# Fitting a minibinder to dihydroneopterin aldolase

How can a small helical protein cover greasy side chains while accommodating the charges beside them? That is the problem at this site on dihydroneopterin aldolase from Rhodospirillaceae, where leucines and aromatic rings lie among glutamates and arginines. All structures and outcomes here are computed, and none is measured in a laboratory.

Target sequence: MAIKQLRMPPMPEGEVVAPAQGEHYRMFIRDLVLPCRIGAYPQERQAPQRVRFNIDMRVQAPAGPIGDDLANVVSYDDVVQGVRRLAGGEHVNLVETLAERVAELCLADARVAEVRVRVEKLDVEPAAAGLGVEIERRRRTAHPAVAELFSWTAAADGARRRGGGG

Starting binder, 69 residues: NEELLKELGFDIDKFIKKFKEVFPDLTEDDLEEARFILEYNIRNFENDKELEEFVKELRKRMKEMEARR

Backbone model:
């Protein structure tokens, strides 16, 4: 029995063409300074230090028009609040650890394909504007069980952000 | 929120441990991702009802996933 050849229907002329897969825009948070309990040395455990965050995200464009609608874009306010919670959490020894956590925070939104995170300690060396790390992370394929367990959280979170996004 | 988690009997470490027991092929990276998602959501809820519903849904999903194994 011969394999039936599939034919693609002709594309209607004049109809809206969805954006090509892979179209992205960049979204960023620049120079967010927060107090953080950070550092491996004993004197660093005595008080918070100023830490500067720079976050640059490559975000997948919506399939249709943005329509001046917050639901169609990643909320930078949600990212800032998440960074605030990470920075205000328990003591972290390494800037690398904090940078990784910020990257994972950003990548939790499925629309974020890549993130670049720079984390700088500002109070370590007076002659330097800052000392730290910069990392780049890309969306990884989640294990199917992880994906299934959390498949509902992004949609519910997006609805709540509309109410608070002012 | 940590006080409400105690009232609900929800412990992130125990939940992650159970998750690994149900799906033994999860790597440490997978478990860290799951832990981060849990911590992120727990810390971002604005009221106790949102946290309660989150915990209820997690327990429900884990039970359903375990039953299908």
């Amino acid at each position: 029995m011969a394999i039936k050849q599939l034919r693609m229907p002709p594309m209607p002329e004049g109809e809206v063409v969805a954006p090509a897969q892979g179209e992205h825009y960049r979204m960023f948070i620049r120079d967010l300074v927060l107090p953080c309990r950070i550092g491996a040395y004993p004197q660093e455990r005595q008080a918070p230090q100023r830490v500067r965050f720079n976050i640059d995200m490559r975000v997948q464009a919506p399939a249709g028009p943005i329509g001046d609608d917050l639901a169609n874009v990643v909320s930078y306010d949600d990212v800032v609040q998440g960074v605030r919670r990470l920075a205000g959490g328990e003591h972290v020894n390494l800037v690398e650890t904090l940078a990784e956590r910020v990257a994972e925070l950003c990548l939790a939104d499925a629309r974020v394909a890549e993130v670049r995170v720079r984390v700088e300690k500002l109070d370590v060396e007076p002659a330097a504007a800052g000392l730290g790390v910069e990392i780049e992370r890309r969306r990884r394929t989640a294990h199917p069980a992880v994906a299934e367990l959390f498949s509902w959280t992004a949609a519910a979170d997006g609805a709540r952000r509309r109410g608070g996004g002012g | 929120n940590e006080e409400l988690l105690k009232e609900l009997g929800f412990d992130i470490d125990k939940f992650i441990k159970k998750f690994k027991e149900v799906f033994p092929d999860l790597t440490e990276d997978d478990l860290e991702e799951a832990r981060f998602i849990l911590e992120y959501n727990i810390r971002n809820f604005e009221n106790d009802k949102e946290l309660e519903e989150f915990v209820k849904e997690l327990r429900k999903r884990m039970k359903e996933m375990e039953a299908r194994r």

Each step makes a few swaps in the binder and is compared with the running best, initially the starting design.

## The contact face and outer surface

What follows from D to E at position 25 and L to I at position 38? The pair is predicted to be neutral, so the running best stays. The binder shifts, and its loop residue 25 trades a hydrogen bond to target H143 for a glancing touch. In helix 3, I38 meets target F150 as leucine did.

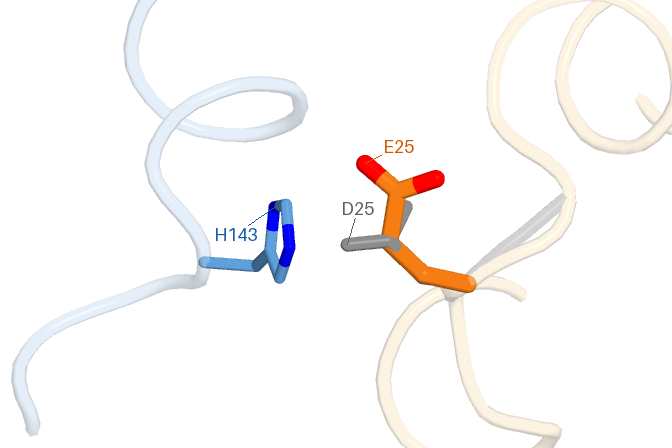
D to E at position 25 near target H143, with the old side chain gray, the new one orange and target residues blue. Dashes in these pictures mark polar contacts in a single prediction; only those that persist from model to model count as bonds in the text.

How about R to E at position 43 and E to D at position 50? Predicted affinity is about the same, and neither is kept. These residues, in helices 3 and 4, make no lasting target contact before or after, which may explain why even a charge reversal is tolerated.

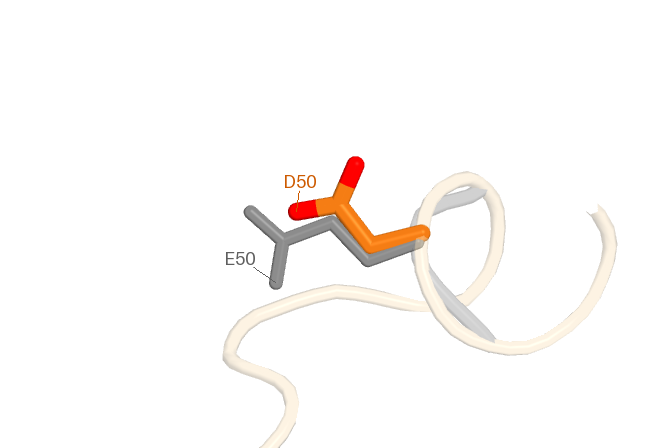
E to D at position 50, with no target residue close enough to draw.

What if we swap N to S at position 1, I to V at position 12 and K to E at position 18? Again the prediction is neutral, and the running best stands. The pose moves, but neither the N-terminal residue nor the two in helix 2 engage the target in either form.

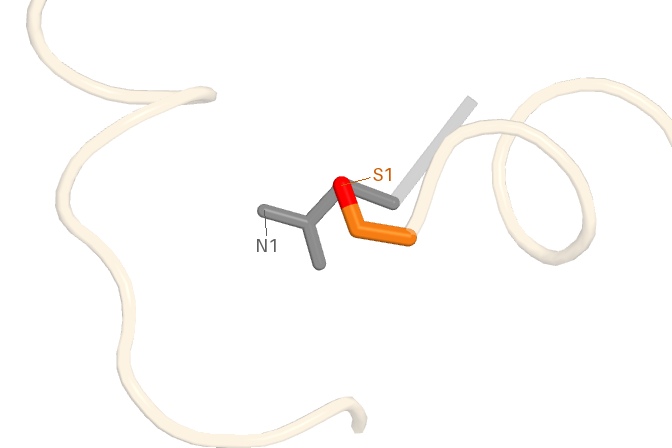
N to S at position 1, with no target residue near enough to show.

## Around target F150 and R139

What comes of L to I at position 26, E to K at position 33 and A to L at position 34? This variant is expected to be a weaker binder and is dropped. It has no reliable placement. Previously, binder L26 rested on target H143, E33 grazed target R140, and A34 sat against target F150. A bulkier residue 34 could crowd that ring, though the swaps cannot be separated.

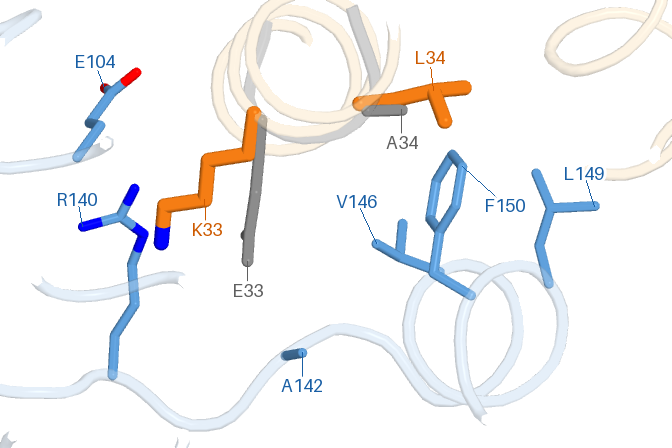
E to K at position 33 and A to L at position 34, overlaid on the earlier pose near target R140, V146 and F150.

And I to K at position 37 with L to R at position 38? Predicted affinity is lower, no dependable pose emerges, and the pair is discarded. Both original side chains cover target F150, so the likely cost is burying charges on a hydrophobic patch.

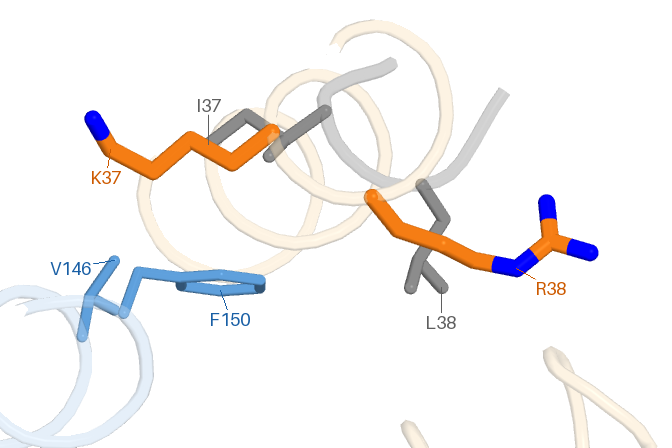
I to K at position 37 and L to R at position 38, beside target V146 and F150.

What do E to R at position 33 and E to P at position 50 do? They are predicted to be neutral and are not kept. In a shifted pose, binder R33 approaches the like charges of target R139 and R140, while position 50 stays off the interface. The contacts do not explain why the expected repulsion is tolerated.

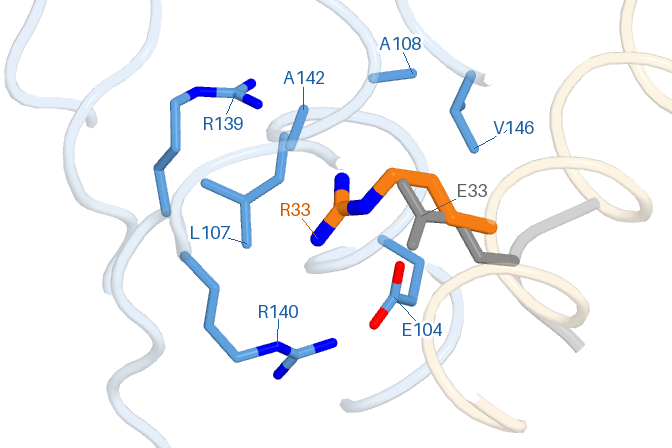
E to R at position 33, near target R139 and R140.

## Along target L149 and W152

What happens with F to S at position 19 and F to L at position 54? The pair is predicted to be deleterious and is set aside, with its placement uncertain. Binder F19 in helix 2 had covered target A145, V146 and L149, while F54 in helix 4 lay against target W152. Smaller side chains plausibly leave these surfaces less buried.

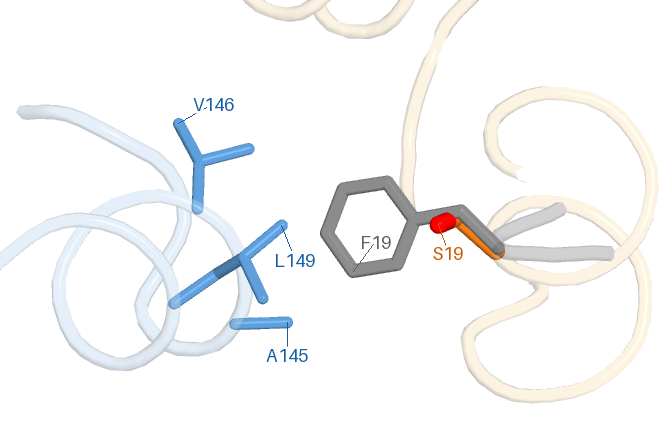
F to S at position 19, overlaid on the earlier pose beside target A145, V146 and L149.

How does the binder take F to Y at position 54, R to Y at position 61 and R to T at position 68? Predicted affinity is lower, so the running best holds. No trustworthy pose results. Besides adding a hydroxyl to the ring that met target W152, the step removes binder R61's hydrogen bonds to target S151 and the E148 backbone, and R68's salt bridge to E148. Any of these could matter.

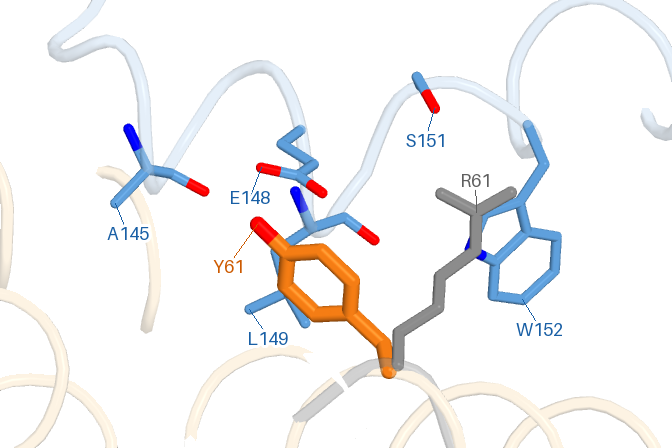
R to Y at position 61, overlaid on the earlier pose near target E148, L149, S151 and W152.

## Helix 3 and the neighboring loops

What about F to N at position 23, E to N at position 33 and N to H at position 41? The result is expected to be a far stronger binder and becomes the running best. Binder N33 now hydrogen-bonds to target R139. H41, where asparagine had no steady partner, bonds to the target's A108 backbone and contacts T153. Loop residue 23 loosens its hold on target A145.

The pose also shifts: binder D29 pairs with target R140, D30 bonds to target T141, and F36 reaches target L107, while A34 leaves target F150. This wider polar network probably helps, but no single swap can claim the gain.

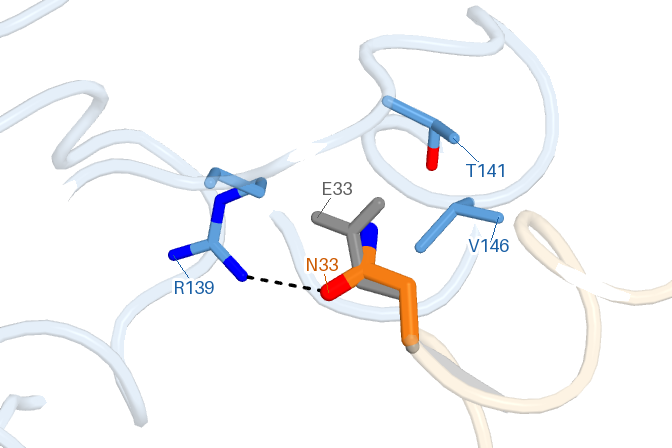
E to N at position 33, beside target R139, T141 and V146.

Where do Y to F at position 40, F to A at position 45 and E to D at position 53 lead? Predicted affinity is much lower, with no credible pose, and all are rejected. Binder Y40 had lain across target E104, L105 and A108, F45 only brushed target D157, and E53 had no steady partner. Losing the tyrosine hydroxyl or destabilizing the binder's fold could contribute, but the contacts do not settle it.

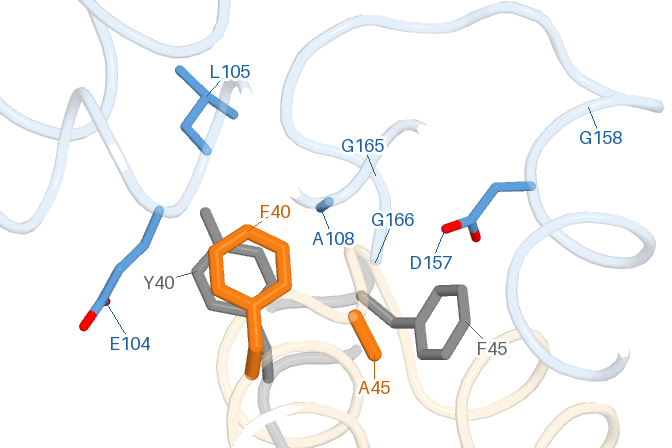
Y to F at position 40 and F to A at position 45, with target E104, L105, A108 and D157.

What results from K to E at position 18 and L to F at position 26? The pair is predicted to be beneficial and is carried forward as the running best. Where leucine met only target H143, binder F26 also covers A145 and V146. Binder E32 and R43 gain salt bridges to target R140 and E104, respectively, while E50 leaves target R160. Since E18 stays off the interface, the larger ring is the likelier cause, though it is not tested alone.

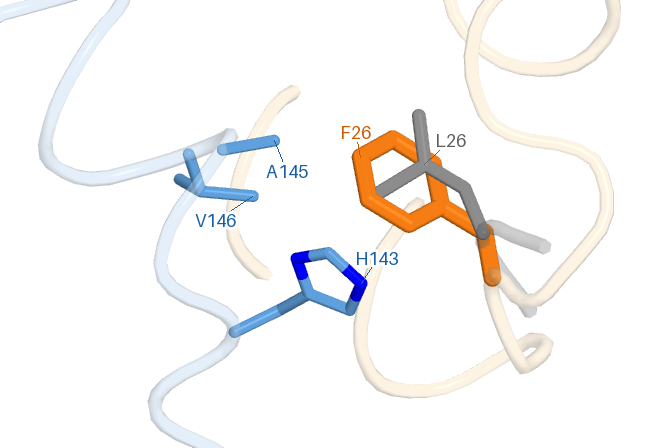
L to F at position 26, against target H143, A145 and V146.

## The charged rim and nearby aromatic rings

What is the effect of D to Y at position 29 and R to V at position 61? This is expected to be a much weaker binder and is not kept. Binder Y29 contacts target R139 and R140 and bonds to the R140 backbone, but cannot form aspartate's salt bridge. V61 touches target E148 and L149, yet loses arginine's hydrogen bonds and its reach to W152. Binder E32's salt bridge also disappears, suggesting that polar anchoring suffers on both sides.

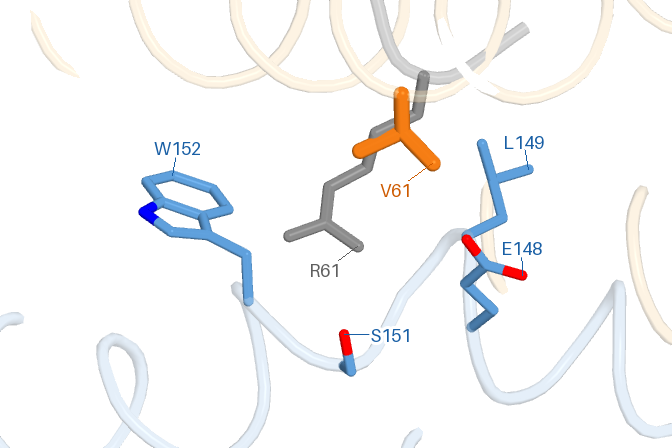
R to V at position 61, near target E148, L149, S151 and W152.

Take E to V at position 32 and R to N at position 69: what changes? Predicted affinity is far lower, the pose becomes unreliable, and both are dropped. The binder's terminal R69 had no steady contact, so suspicion falls on valine, which cannot pair with target R140 and suits a helix less well.

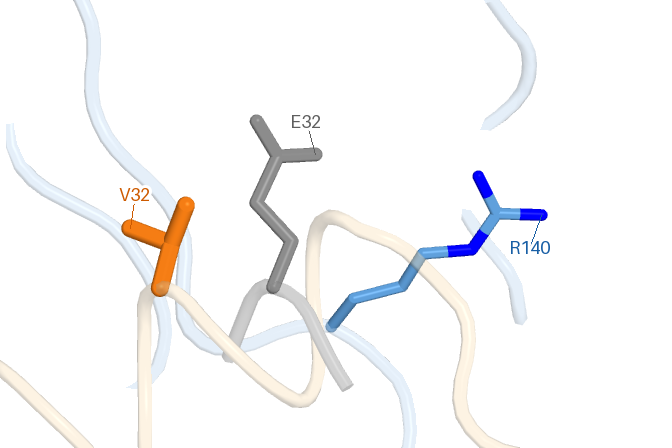
E to V at position 32, next to target R140.

What about F to L at position 36 with E to D at position 57? Together they are predicted to be strongly deleterious, leaving the running best unchanged. Binder residue 36 loses target E104 and L107, and residue 57 loses target W152, perhaps because both are now too short. The binder shifts, gaining some contacts elsewhere but losing E32's bridge to target R140.

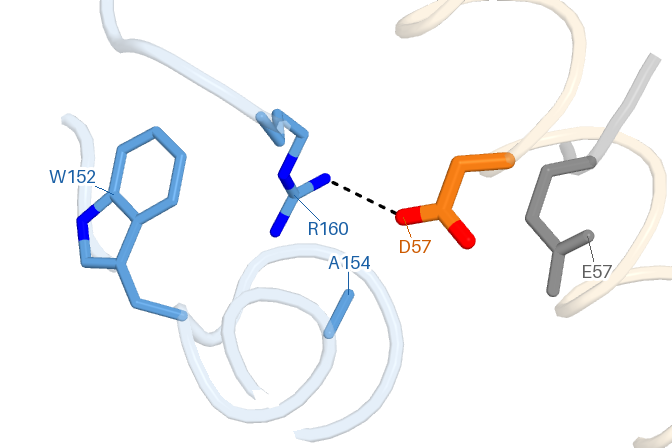
E to D at position 57, with target W152, A154 and R160.

How do D to H at position 29 and N to Q at position 33 fare? A far weaker binder is expected, with no convincing placement, so neither stays. Histidine lacks the negative charge that paired with target R140, and the longer glutamine may misplace the amide that bonded to target R139.

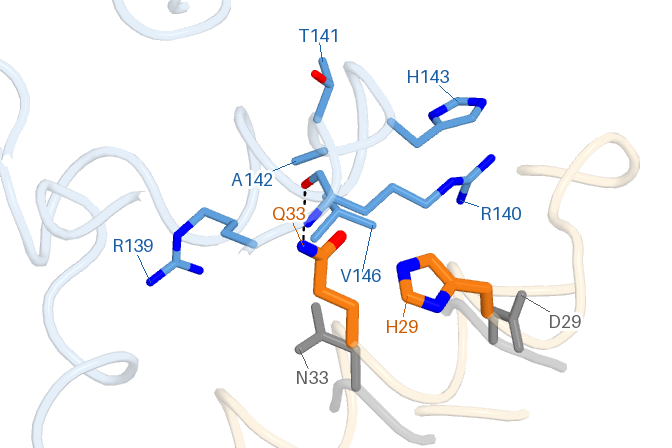
D to H at position 29 and N to Q at position 33, near target R139, R140 and T141.

What follows from F to G at position 15, L to Y at position 38 and R to E at position 68? Predicted affinity is much lower, and the variant is discarded. Binder G15 loses target L149 and may loosen helix 2, while Y38 still meets target F150. E68 faces target E148 with like charge, probably turning attraction into repulsion. The binder's salt bridges from E32 and R43 vanish too.

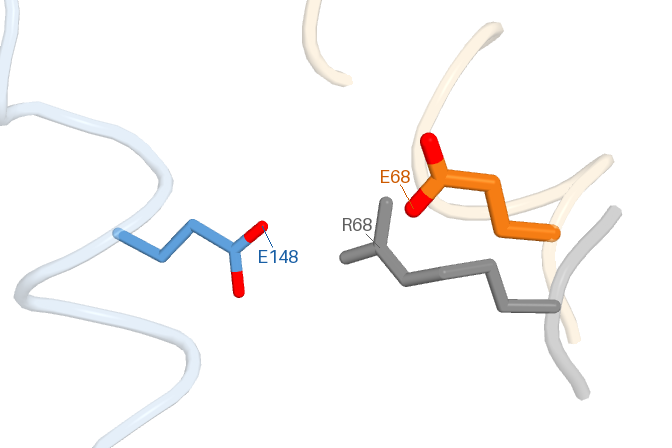
R to E at position 68, beside target E148.

And N to Q at position 33 with F to Y at position 36? The pair is predicted to be highly deleterious, gives no dependable pose and is not adopted. Glutamine may again disturb the bond to target R139, or the new hydroxyl may fit poorly where binder F36 met target E104 and L107. Both glutamine variants carry another swap, so its role remains unproven.

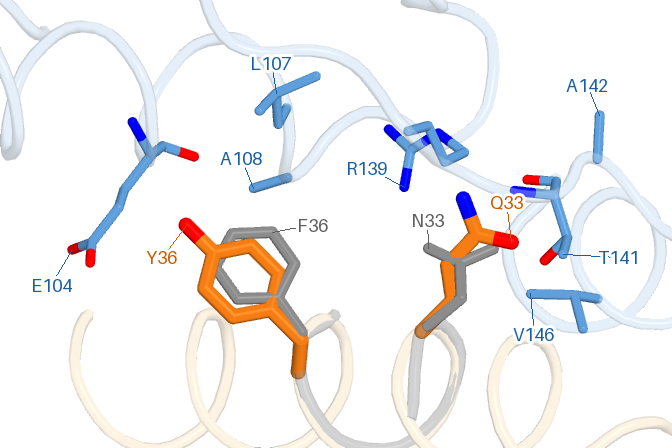
N to Q at position 33 and F to Y at position 36, overlaid on the earlier pose near target E104, L107 and R139.

## The whole interface

The overall best carries E18, N23, F26, N33 and H41. It has a confidently modelled interface and is expected to be a far stronger binder than the start.

Final sequence: NEELLKELGFDIDKFIKEFKEVNPDFTEDDLENARFILEYHIRNFENDKELEEFVKELRKRMKEMEARR

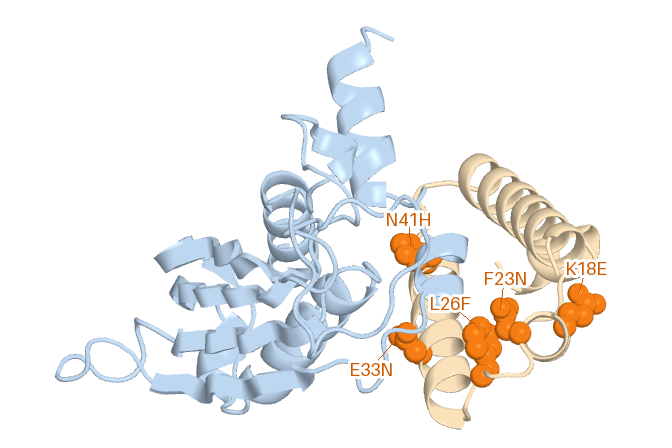
The final complex, with the target pale blue, the binder pale orange and side chains changed from the start as orange spheres.

So what does this target want? The predictions favor a hydrophobic center: binder F15, F19 and F26 over target A145, V146 and L149, aliphatic residues at 37 and 38 against target F150, and F54 and L58 against target W152. Binder F36 and Y40 extend this cover to the helix bearing target E104.

Around that center, they favor matched polar partners: acids at binder positions 29 and 32 for target R140, asparagine at 33 for R139, aspartate at 30 for T141, and histidine at 41 for the A108 backbone. Arginine suits position 43 opposite target E104, and positions 61 and 68 near target E148.

They disfavor charges on target F150, shrinking the contacting aromatic side chains, and removing or reversing the rim's paired charges. Because every step combines swaps, these preferences are firmer as a pattern than at any single position.